# Fitting a minibinder to a sorbose-family PTS subunit IIB

A nonpolar patch bordered by charged side chains and exposed backbone poses a double problem: a partner must cover the hydrocarbon without stranding polar groups away from water. Such a site was the object here, on the PTS system sorbose subfamily transporter subunit IIB from the Terrabacteria group. None of the binders was made or assayed, and all structures and outcomes are predictions.

Target sequence: MKNIVLTRIDDRLIHGQVVTAWIKQYPINKILIIDDELSQNRLMERIYKAAAPMGVEVLIQSVSEAREFLKEEPVRGENFLVLVKVPEIIESLLKEGIEIEKVILGGMGAKNGRKTFNRNVSASGEEVECFKRIVEGGVEIFYQLVPNDKAVNIRSLF

Starting binder: MKTDEQRFQDALEVGKEDYEEYKDNLGVLFFIFYMVFAFFVEVPPETFNKYGKRFFRELDEEFNQ

Co-folded model of the target and the binder:
């Protein structure tokens, strides 16, 4: 299985200054973005790959591709940040047997069907139920924008 | 950390690759520049404007000579 050193939910995906702060704290050299729509958008793929921090490669995959890719043998020196916009993708990875013990919740923006859940986090009722299922499965989810912030275990917010 | 020049060259590379498809849509070309050059790193407005003008000038020189 690929070496996942950080898993983050952020609807901005690569939020430059925020992602850079996290990359400084972890030995990350690969960013895997998992998003079905983005994986089909050639222009956005070129933009995200071009915007990548120095020394970091960006990969963009569909959920089905990522479920297979993350189960592949680890390559020495490859250390992954997994980035997703929504918790359902994390749940899908967990159902595939991919090992994730901790998730950092950075942000989910307002849109139709979402209500304020926490600072910078809006979630639908279905998304909140997804958070609950992930947490009940033994995965910790912490709200934390940058590494120096106090992490808030979202279990306390249900 | 990438320098302003490195991010500019990255933006220009994408702009050149996508120019023929989007040459009649300045909004898309500007979006490419904005995202690669300044979305992920804070950039002073004066620097942004200088590199933005250069981005469009160099695309024009490459494709309209």
């Amino acid at each position: 299985m690929k070496n996942i050193v950080l898993t983050r939910i952020d609807d901005r995906l690569i939020h430059g200054q925020v992602v850079t702060a996290w990359i400084k704290q972890y030995p990350i050299n690969k960013i895997l973005i998992i998003d079905d729509e983005l994986s089909q958008n050639r222009l956005m793929e070129r933009i995200y790959k071009a915007a990548a921090p120095m020394g970091v490669e960006v990969l963009i995959q569909s959920v089905s591709e990522a479920r297979e890719f993350l189960k592949e043998e680890p390559v020495r020196g490859e250390n992954f940040l997994v980035l997703v916009k929504v918790p359902e993708i994390i749940e899908s990875l967990l159902k595939e047997g991919i090992e994730i013990e901790k998730v950092i919740l950075g942000g989910m923006g307002a849109k139709n069907g979402r209500k304020t859940f926490n600072r910078n986090v809006s979630a639908s009722g279905e998304e909140v139920e997804c958070f609950k299922r992930i947490v009940e499965g033994g995965v910790e989810i912490f709200y934390q924008l940058v590494p120096n912030d106090k992490a808030v275990n979202i279990r306390s917010l249900f | 950390m990438k320098t302003d020049e490195q991010r500019f060259q990255d933006a220009l590379e994408v702009g050149k690759e996508d120019y023929e498809e989007y040459k009649d849509n300045l909004g898309v070309l500007f979006f490419i520049f904005y995202m690669v050059f300044a979305f992920f790193v804070e950039v002073p407005p004066e620097t942004f404007n200088k590199y933005g003008k250069r981005f469009f000038r160099e695309l024009d020189e490459e494709f309209n000579q």

In the starting model, helix 2 of the 65-residue binder laid Phe31, Ile32, Met35 and Val36 across target Leu43, Met44, Ile47 and Ala50. The following loop set Phe40 against target Ile14, Gly16 and Ala51. Binder Asp18 formed a salt bridge with target Arg46, and binder Lys2 hydrogen-bonded to the backbone of target Ala50 and Ala52.

## 1. M1E, K2S and M35L

The candidate carrying M1E, K2S and M35L scored far below the starting design and was dropped. It could not be placed reliably on the target. Serine was probably too short to reproduce the backbone bonds of binder Lys2, and branched leucine may have fitted target Ile47 less well than flexible methionine, but the effects were not separated.

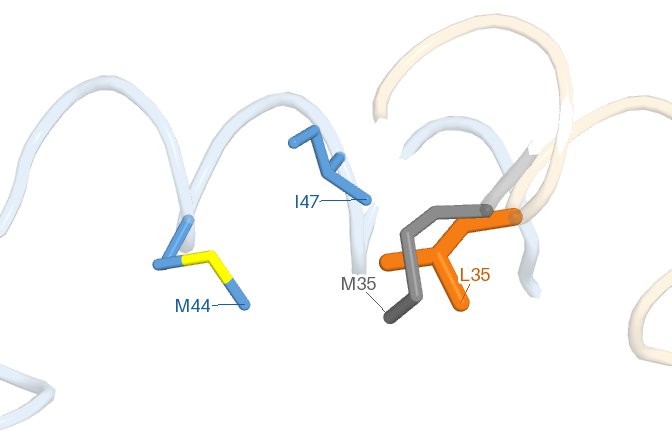
M35L beside target Met44 and Ile47, with the old side chain gray, the new one orange and target residues blue. Throughout, dashed lines are the polar contacts of just the one model drawn; a bond that most other predictions lack is treated as absent in the text.

## 2. F39M and E42V

Together, F39M and E42V were predicted to strengthen binding, and this candidate became the current lead. Both lay in the loop after helix 2. Binder Phe39 had grazed target Ile14, whereas Met39 grazed Gly16; position 42 stayed in marginal contact with target Gln17. Shedding a bulky ring and a charge may have eased the loop's approach, though such faint contacts explained little.

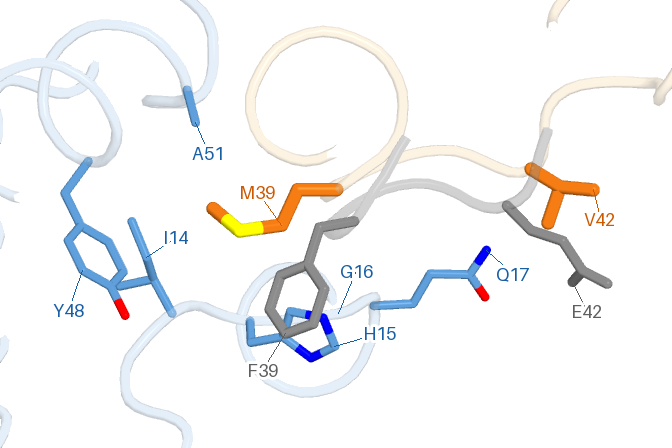
F39M and E42V near target Ile14, Gly16 and Gln17.

## 3. L26P, A38S and M39V

Adding L26P, A38S and M39V was expected to enhance affinity, and all three were carried forward. Binder positions 26 and 38, in helix 2, had no persistent target contact before or after. Val39, however, packed against target Ile14 and formed a backbone-to-backbone hydrogen bond with Gly16. Binder Met35 also reached target Tyr48, while binder Phe40 gained packing with target Ile31 and a backbone hydrogen bond to Thr20. A compact, β-branched valine plausibly seated the loop more closely, although its companions may have contributed.

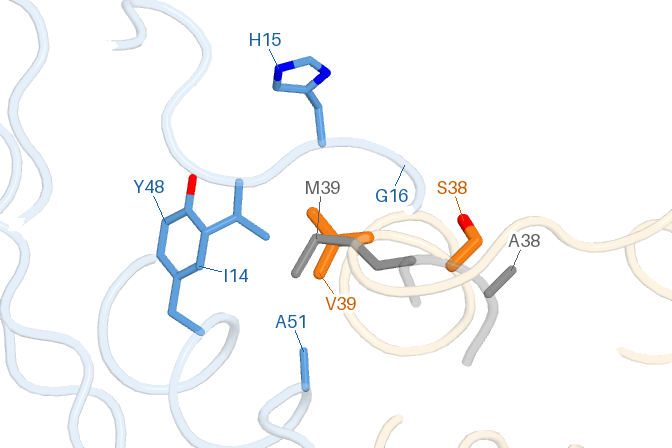
M39V and A38S with target Ile14, Gly16 and Tyr48.

## 4. D10F and V36F

The substitutions D10F and V36F were predicted to destabilize the complex severely, so the current lead stood. Binder Asp10, in helix 1, had only brushed target Ala50, but Val36 had rested on target Ile47 and Ala50. No dependable binding geometry emerged afterward. A phenyl ring at position 36 may have been too large for the space between the helices, though Phe10 could have shared the blame.

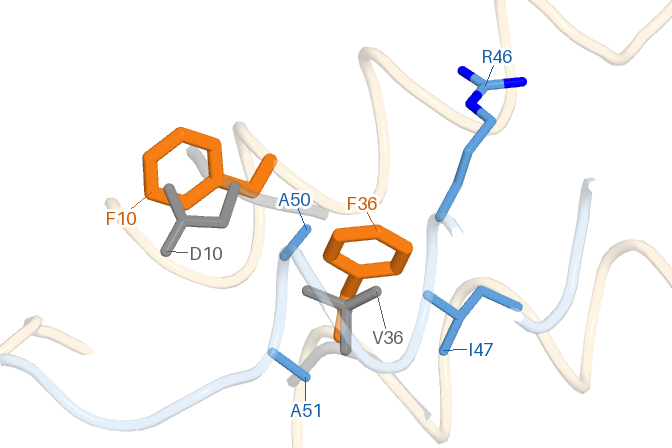
V36F and D10F facing target Arg46, Ile47, Ala50 and Ala51.

## 5. E20P

With E20P alone, the candidate ranked far lower than the current lead and was set aside. Neither residue at position 20 engaged the target, yet nearby binder Tyr22 lost its packing against target Leu43. Proline lacks the amide hydrogen that a helix needs, so in this sequence it may have distorted the end of helix 1.

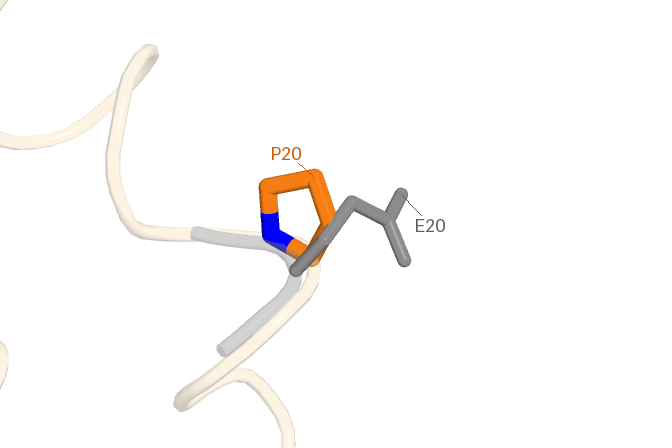
E20P in binder helix 1, with no target residue near enough to draw.

## 6. V14A, F31T and F40H

Combining V14A, F31T and F40H was expected to reduce affinity sharply, and none was kept. The model no longer settled on a credible complex. Binder Val14 had skimmed target Arg46 and Ala50, Phe31 had covered target Met44 and Ile47, and Phe40 had nestled among target Ile14, Ile31, Ala51, Ala52 and Pro53. Every substitution removed nonpolar surface. Polar histidine seemed especially ill suited to that hydrophobic pocket, but it was never tried alone.

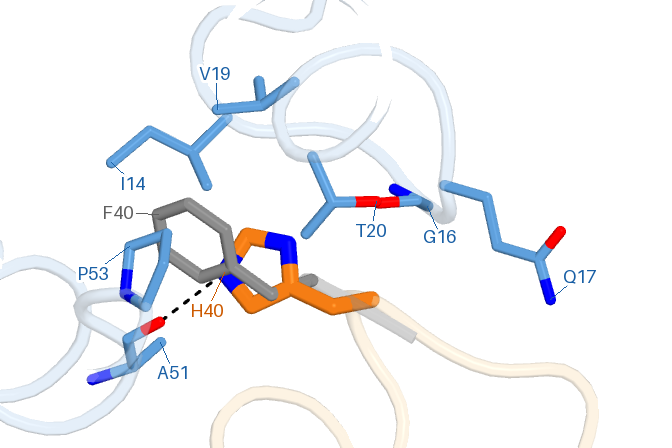
F40H among target Ile14, Thr20, Ala51 and Pro53.

## 7. K2R, D18F and F31K

A candidate with K2R, D18F and F31K scored about level with the current lead and did not replace it. Binder Arg2 kept the lysine's contacts and added a hydrogen bond to the backbone of target Ala51. Phe18 traded the salt bridge for packing on target Arg42, Leu43 and Arg46, while Lys31 retained target Met44 but lost Ile47.

Neighbors appeared to compensate. Binder Glu17 took up a salt bridge with target Arg46, binder Val14 packed against the same arginine, and binder Ile32 met target Ile47.

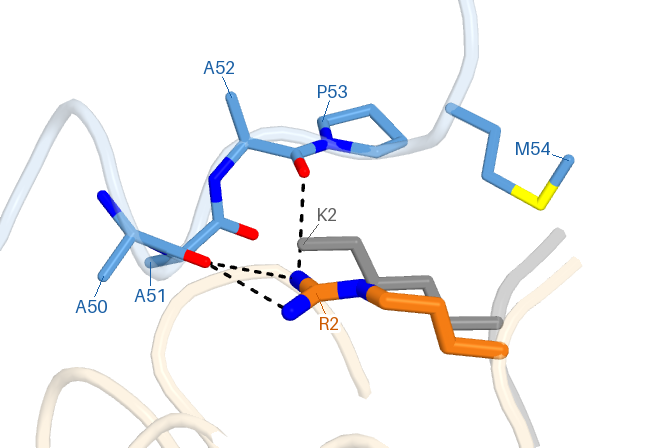
K2R alongside target Ala50, Ala51, Ala52 and Met54.

## 8. Y34K

The single substitution Y34K was predicted to stabilize the complex and entered the current lead. Neither tyrosine nor lysine at this helix 2 position made lasting contact with the target, and the backbone hydrogen bond between binder Val39 and target Gly16 disappeared. The contacts therefore did not explain the gain; an effect on the binder's own fold or charge was possible.

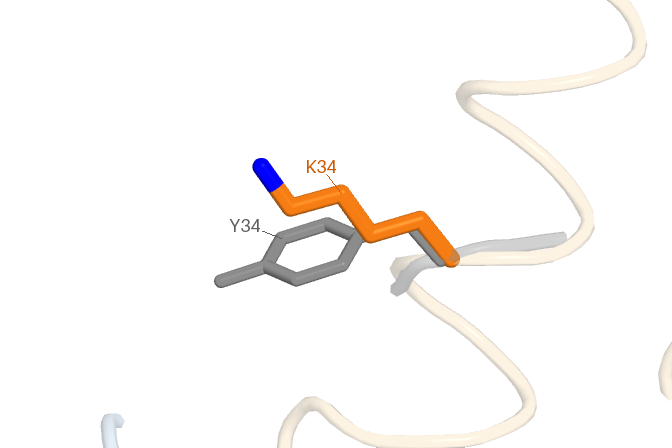
Y34K in binder helix 2, with no target residue within drawing distance.

## 9. D18A and E62Y

Binding was predicted to weaken greatly with D18A and E62Y, and the pair was discarded. The candidate had no well-defined bound position. Alanine could not replace the salt bridge from binder Asp18 to target Arg46, whereas binder Glu62, in helix 3, had held no target contact to lose. Suspicion thus fell mainly on position 18.

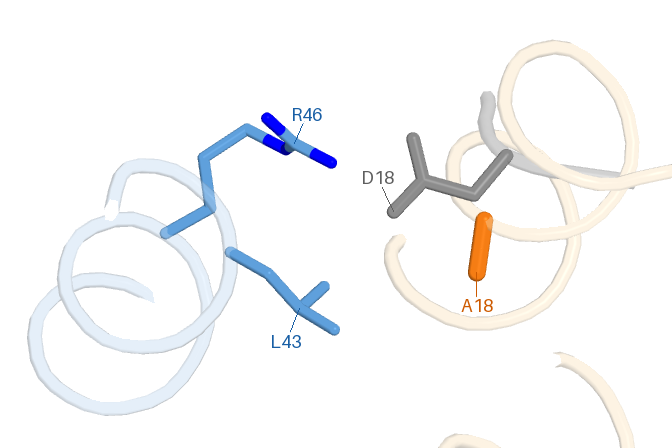
D18A near target Leu43 and Arg46, with the variant laid onto the earlier design's pose.

## 10. G52A

G52A left the ranking essentially unchanged and was not adopted. Alanine generally favors a helix more than glycine does, but this helix 3 position stayed out of the interface, and any added rigidity brought no evident benefit.

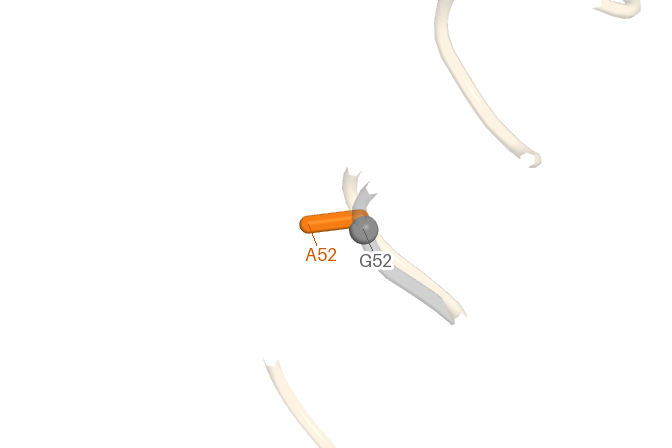
G52A in binder helix 3, too far from the target for any of its residues to appear.

## 11. V39H and V42P

The loop substitutions V39H and V42P scored far below the current lead, which kept both valines. Binder His39 still packed against target Ile14 and even hydrogen-bonded to its backbone. Pro42 retained target Gln17 but gave up Gly16. Between them, binder Phe40 lost its packing with target Ile31 and its backbone bond to target Thr20. The larger side chain and the constrained backbone may together have unseated Phe40, at a cost the new hydrogen bond could not repay.

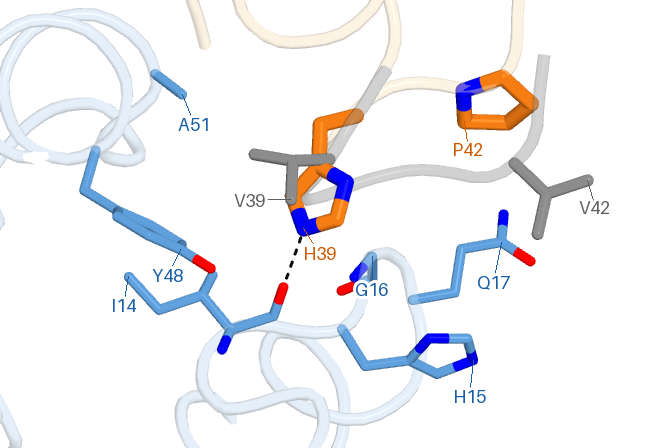
V39H and V42P beside target Ile14, Gly16 and Gln17.

## 12. M1E, K50Y and G52A

Predicted affinity hardly moved with M1E, K50Y and G52A, and the current lead remained. Binder Met1 had lightly touched target Thr20, Lys24 and Met54, of which Glu1 brushed only Met54. Binder positions 50 and 52 stayed clear of the target, consistent with the neutral result.

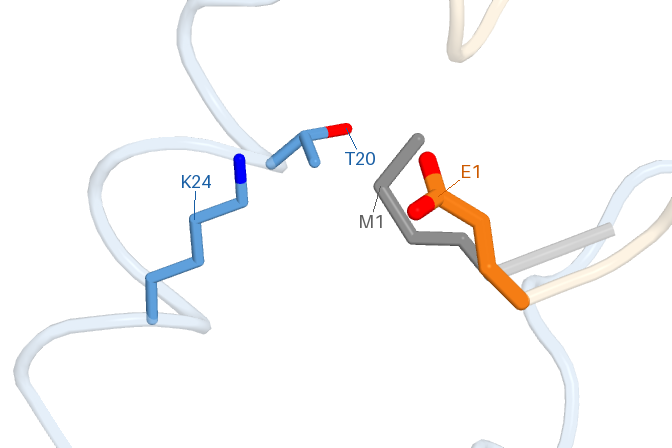
M1E near target Thr20 and Lys24.

## 13. K2N, D18N and V42T

The candidate bearing K2N, D18N and V42T ranked alongside the current lead and was not taken further. Binder Asn2 shifted the backbone hydrogen bonding from target Ala50 and Ala52 to Met54, and packed against target Pro53. Thr42 met target Gly16 and Gln17 more loosely than valine had. Neutral Asn18 lost the salt bridge and only grazed target Leu43, but binder Glu13 and Glu17 both paired with target Arg46, and binder Val14 packed against it. Other carboxylates again seemed to cover for the aspartate.

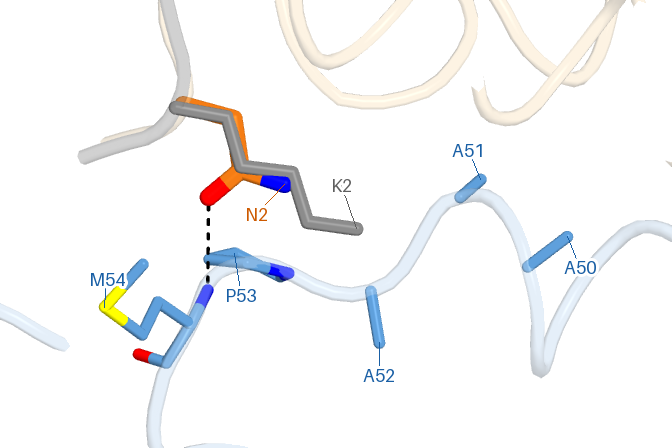
K2N with target Ala50, Ala52, Pro53 and Met54.

## 14. D18E and V36L

D18E and V36L, each one carbon larger, were predicted to destabilize the complex markedly and were rejected. Binder Glu18 paired with target Arg42 instead of Arg46 and packed against Leu43. Leu36 added target Ala51 to the valine's contacts. Binder Glu17 and Glu21 gained salt bridges to target Arg46 and Arg42, respectively, and binder Val14 packed against Arg46.

These richer contacts did not account for the loss. Crowding at position 36 would agree with candidate 4, but neither candidate isolated it.

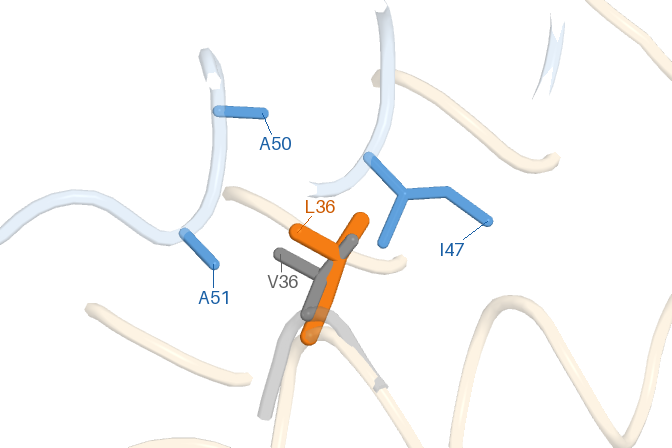
V36L against target Ile47, Ala50 and Ala51.

## 15. D18A

On its own, D18A was expected to reduce affinity steeply, so Asp18 stayed. The carboxylate that had paired with target Arg46 was gone, and no trustworthy complex was obtained. This substitution was enough to account for candidate 9. Aspartate was not indispensable, however, since phenylalanine and asparagine had been tolerated amid other changes. Removing it was probably costly when no neighboring acid took over the arginine.

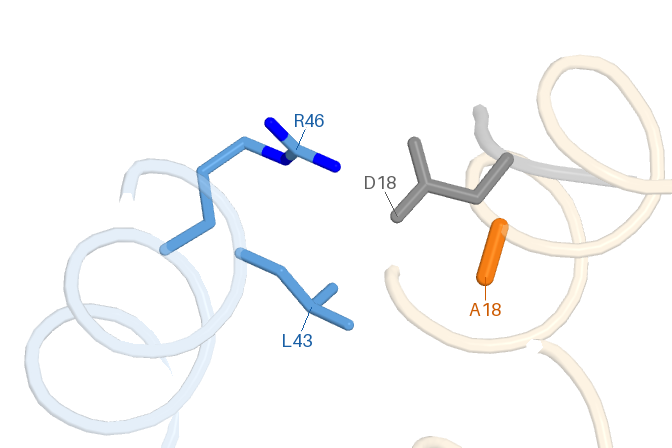
D18A superimposed on the earlier design's pose, next to target Leu43 and Arg46.

## 16. M1E, E20P and V28H

The combination of M1E, E20P and V28H ranked higher and became the current lead. Binder Val28 had scarcely reached target Leu43; His28 packed against it, as did binder Phe31. Glu1 only skimmed target Lys24 and Met54, and Pro20 remained off the interface.

Better coverage of Leu43 was a plausible cause, though not an isolated one. E20P had been strongly unfavorable in candidate 5, so its effect evidently depended on the surrounding sequence. Perhaps His28 supplied the kind of Leu43 contact that had been lost there.

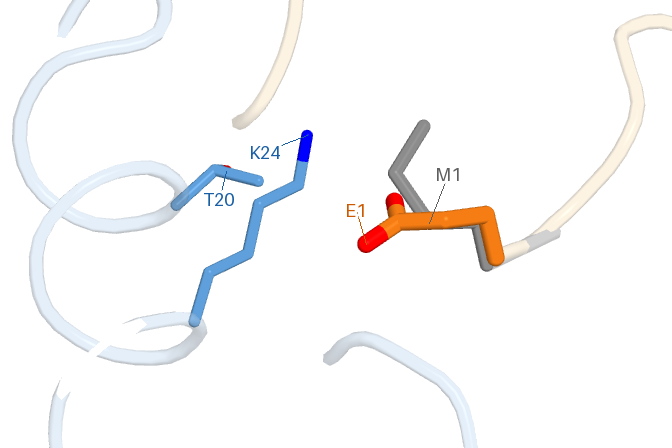
M1E in the vicinity of target Thr20 and Lys24.

## 17. E17I, I32V and V36I

Introducing E17I, I32V and V36I was predicted to weaken binding, and the current lead was retained. Binder Glu17 had by now formed a salt bridge with target Arg46, whereas Ile17 found no stable partner. The shorter Val32 loosened its contact with target Leu43, and Ile36 touched the same target residues as valine. Lost charge pairing and thinner packing were the likelier causes.

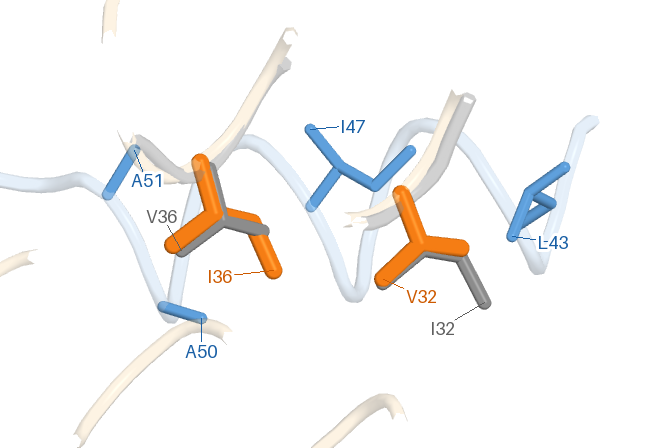
V36I and I32V opposite target Leu43, Ile47, Ala50 and Ala51.

## What the target favored

Candidate 16 was the best overall and ranked far above the start. It carried M1E, E20P, L26P, V28H, Y34K, A38S, F39V and E42V, and its interface was predicted with confidence.

Final binder: EKTDEQRFQDALEVGKEDYPEYKDNPGHLFFIFKMVFSVFVVVPPETFNKYGKRFFRELDEEFNQ

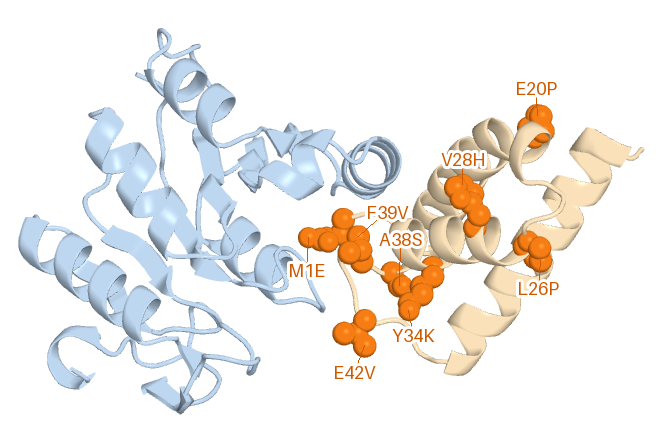
The final complex, with the target pale blue, the binder pale orange and side chains that differ from the start as orange spheres.

The predictions favor a largely nonpolar helix 2 face, with binder His28, Phe31, Ile32, Met35 and a compact Val36 covering target Leu43, Met44, Ile47, Ala50 and Ala51. In the next loop they favor aromatic Phe40 in the pocket around target Ile14, Ile31 and Pro53, flanked by small hydrophobic residues at 39 and 42. At the edges, they favor helix 1 carboxylates such as Glu17 and Asp18 facing target Arg46, and a hydrogen-bond donor at binder position 2 for the target backbone from Ala50 to Met54. Away from the interface, lysine is preferred to tyrosine at binder position 34.

The clearest predicted liability is leaving target Arg46 without an acidic partner. Combined substitutions also argue against bulk at binder position 36 and loop changes that displace or replace Phe40, while proline in helix 1 calls for checking in each new sequence.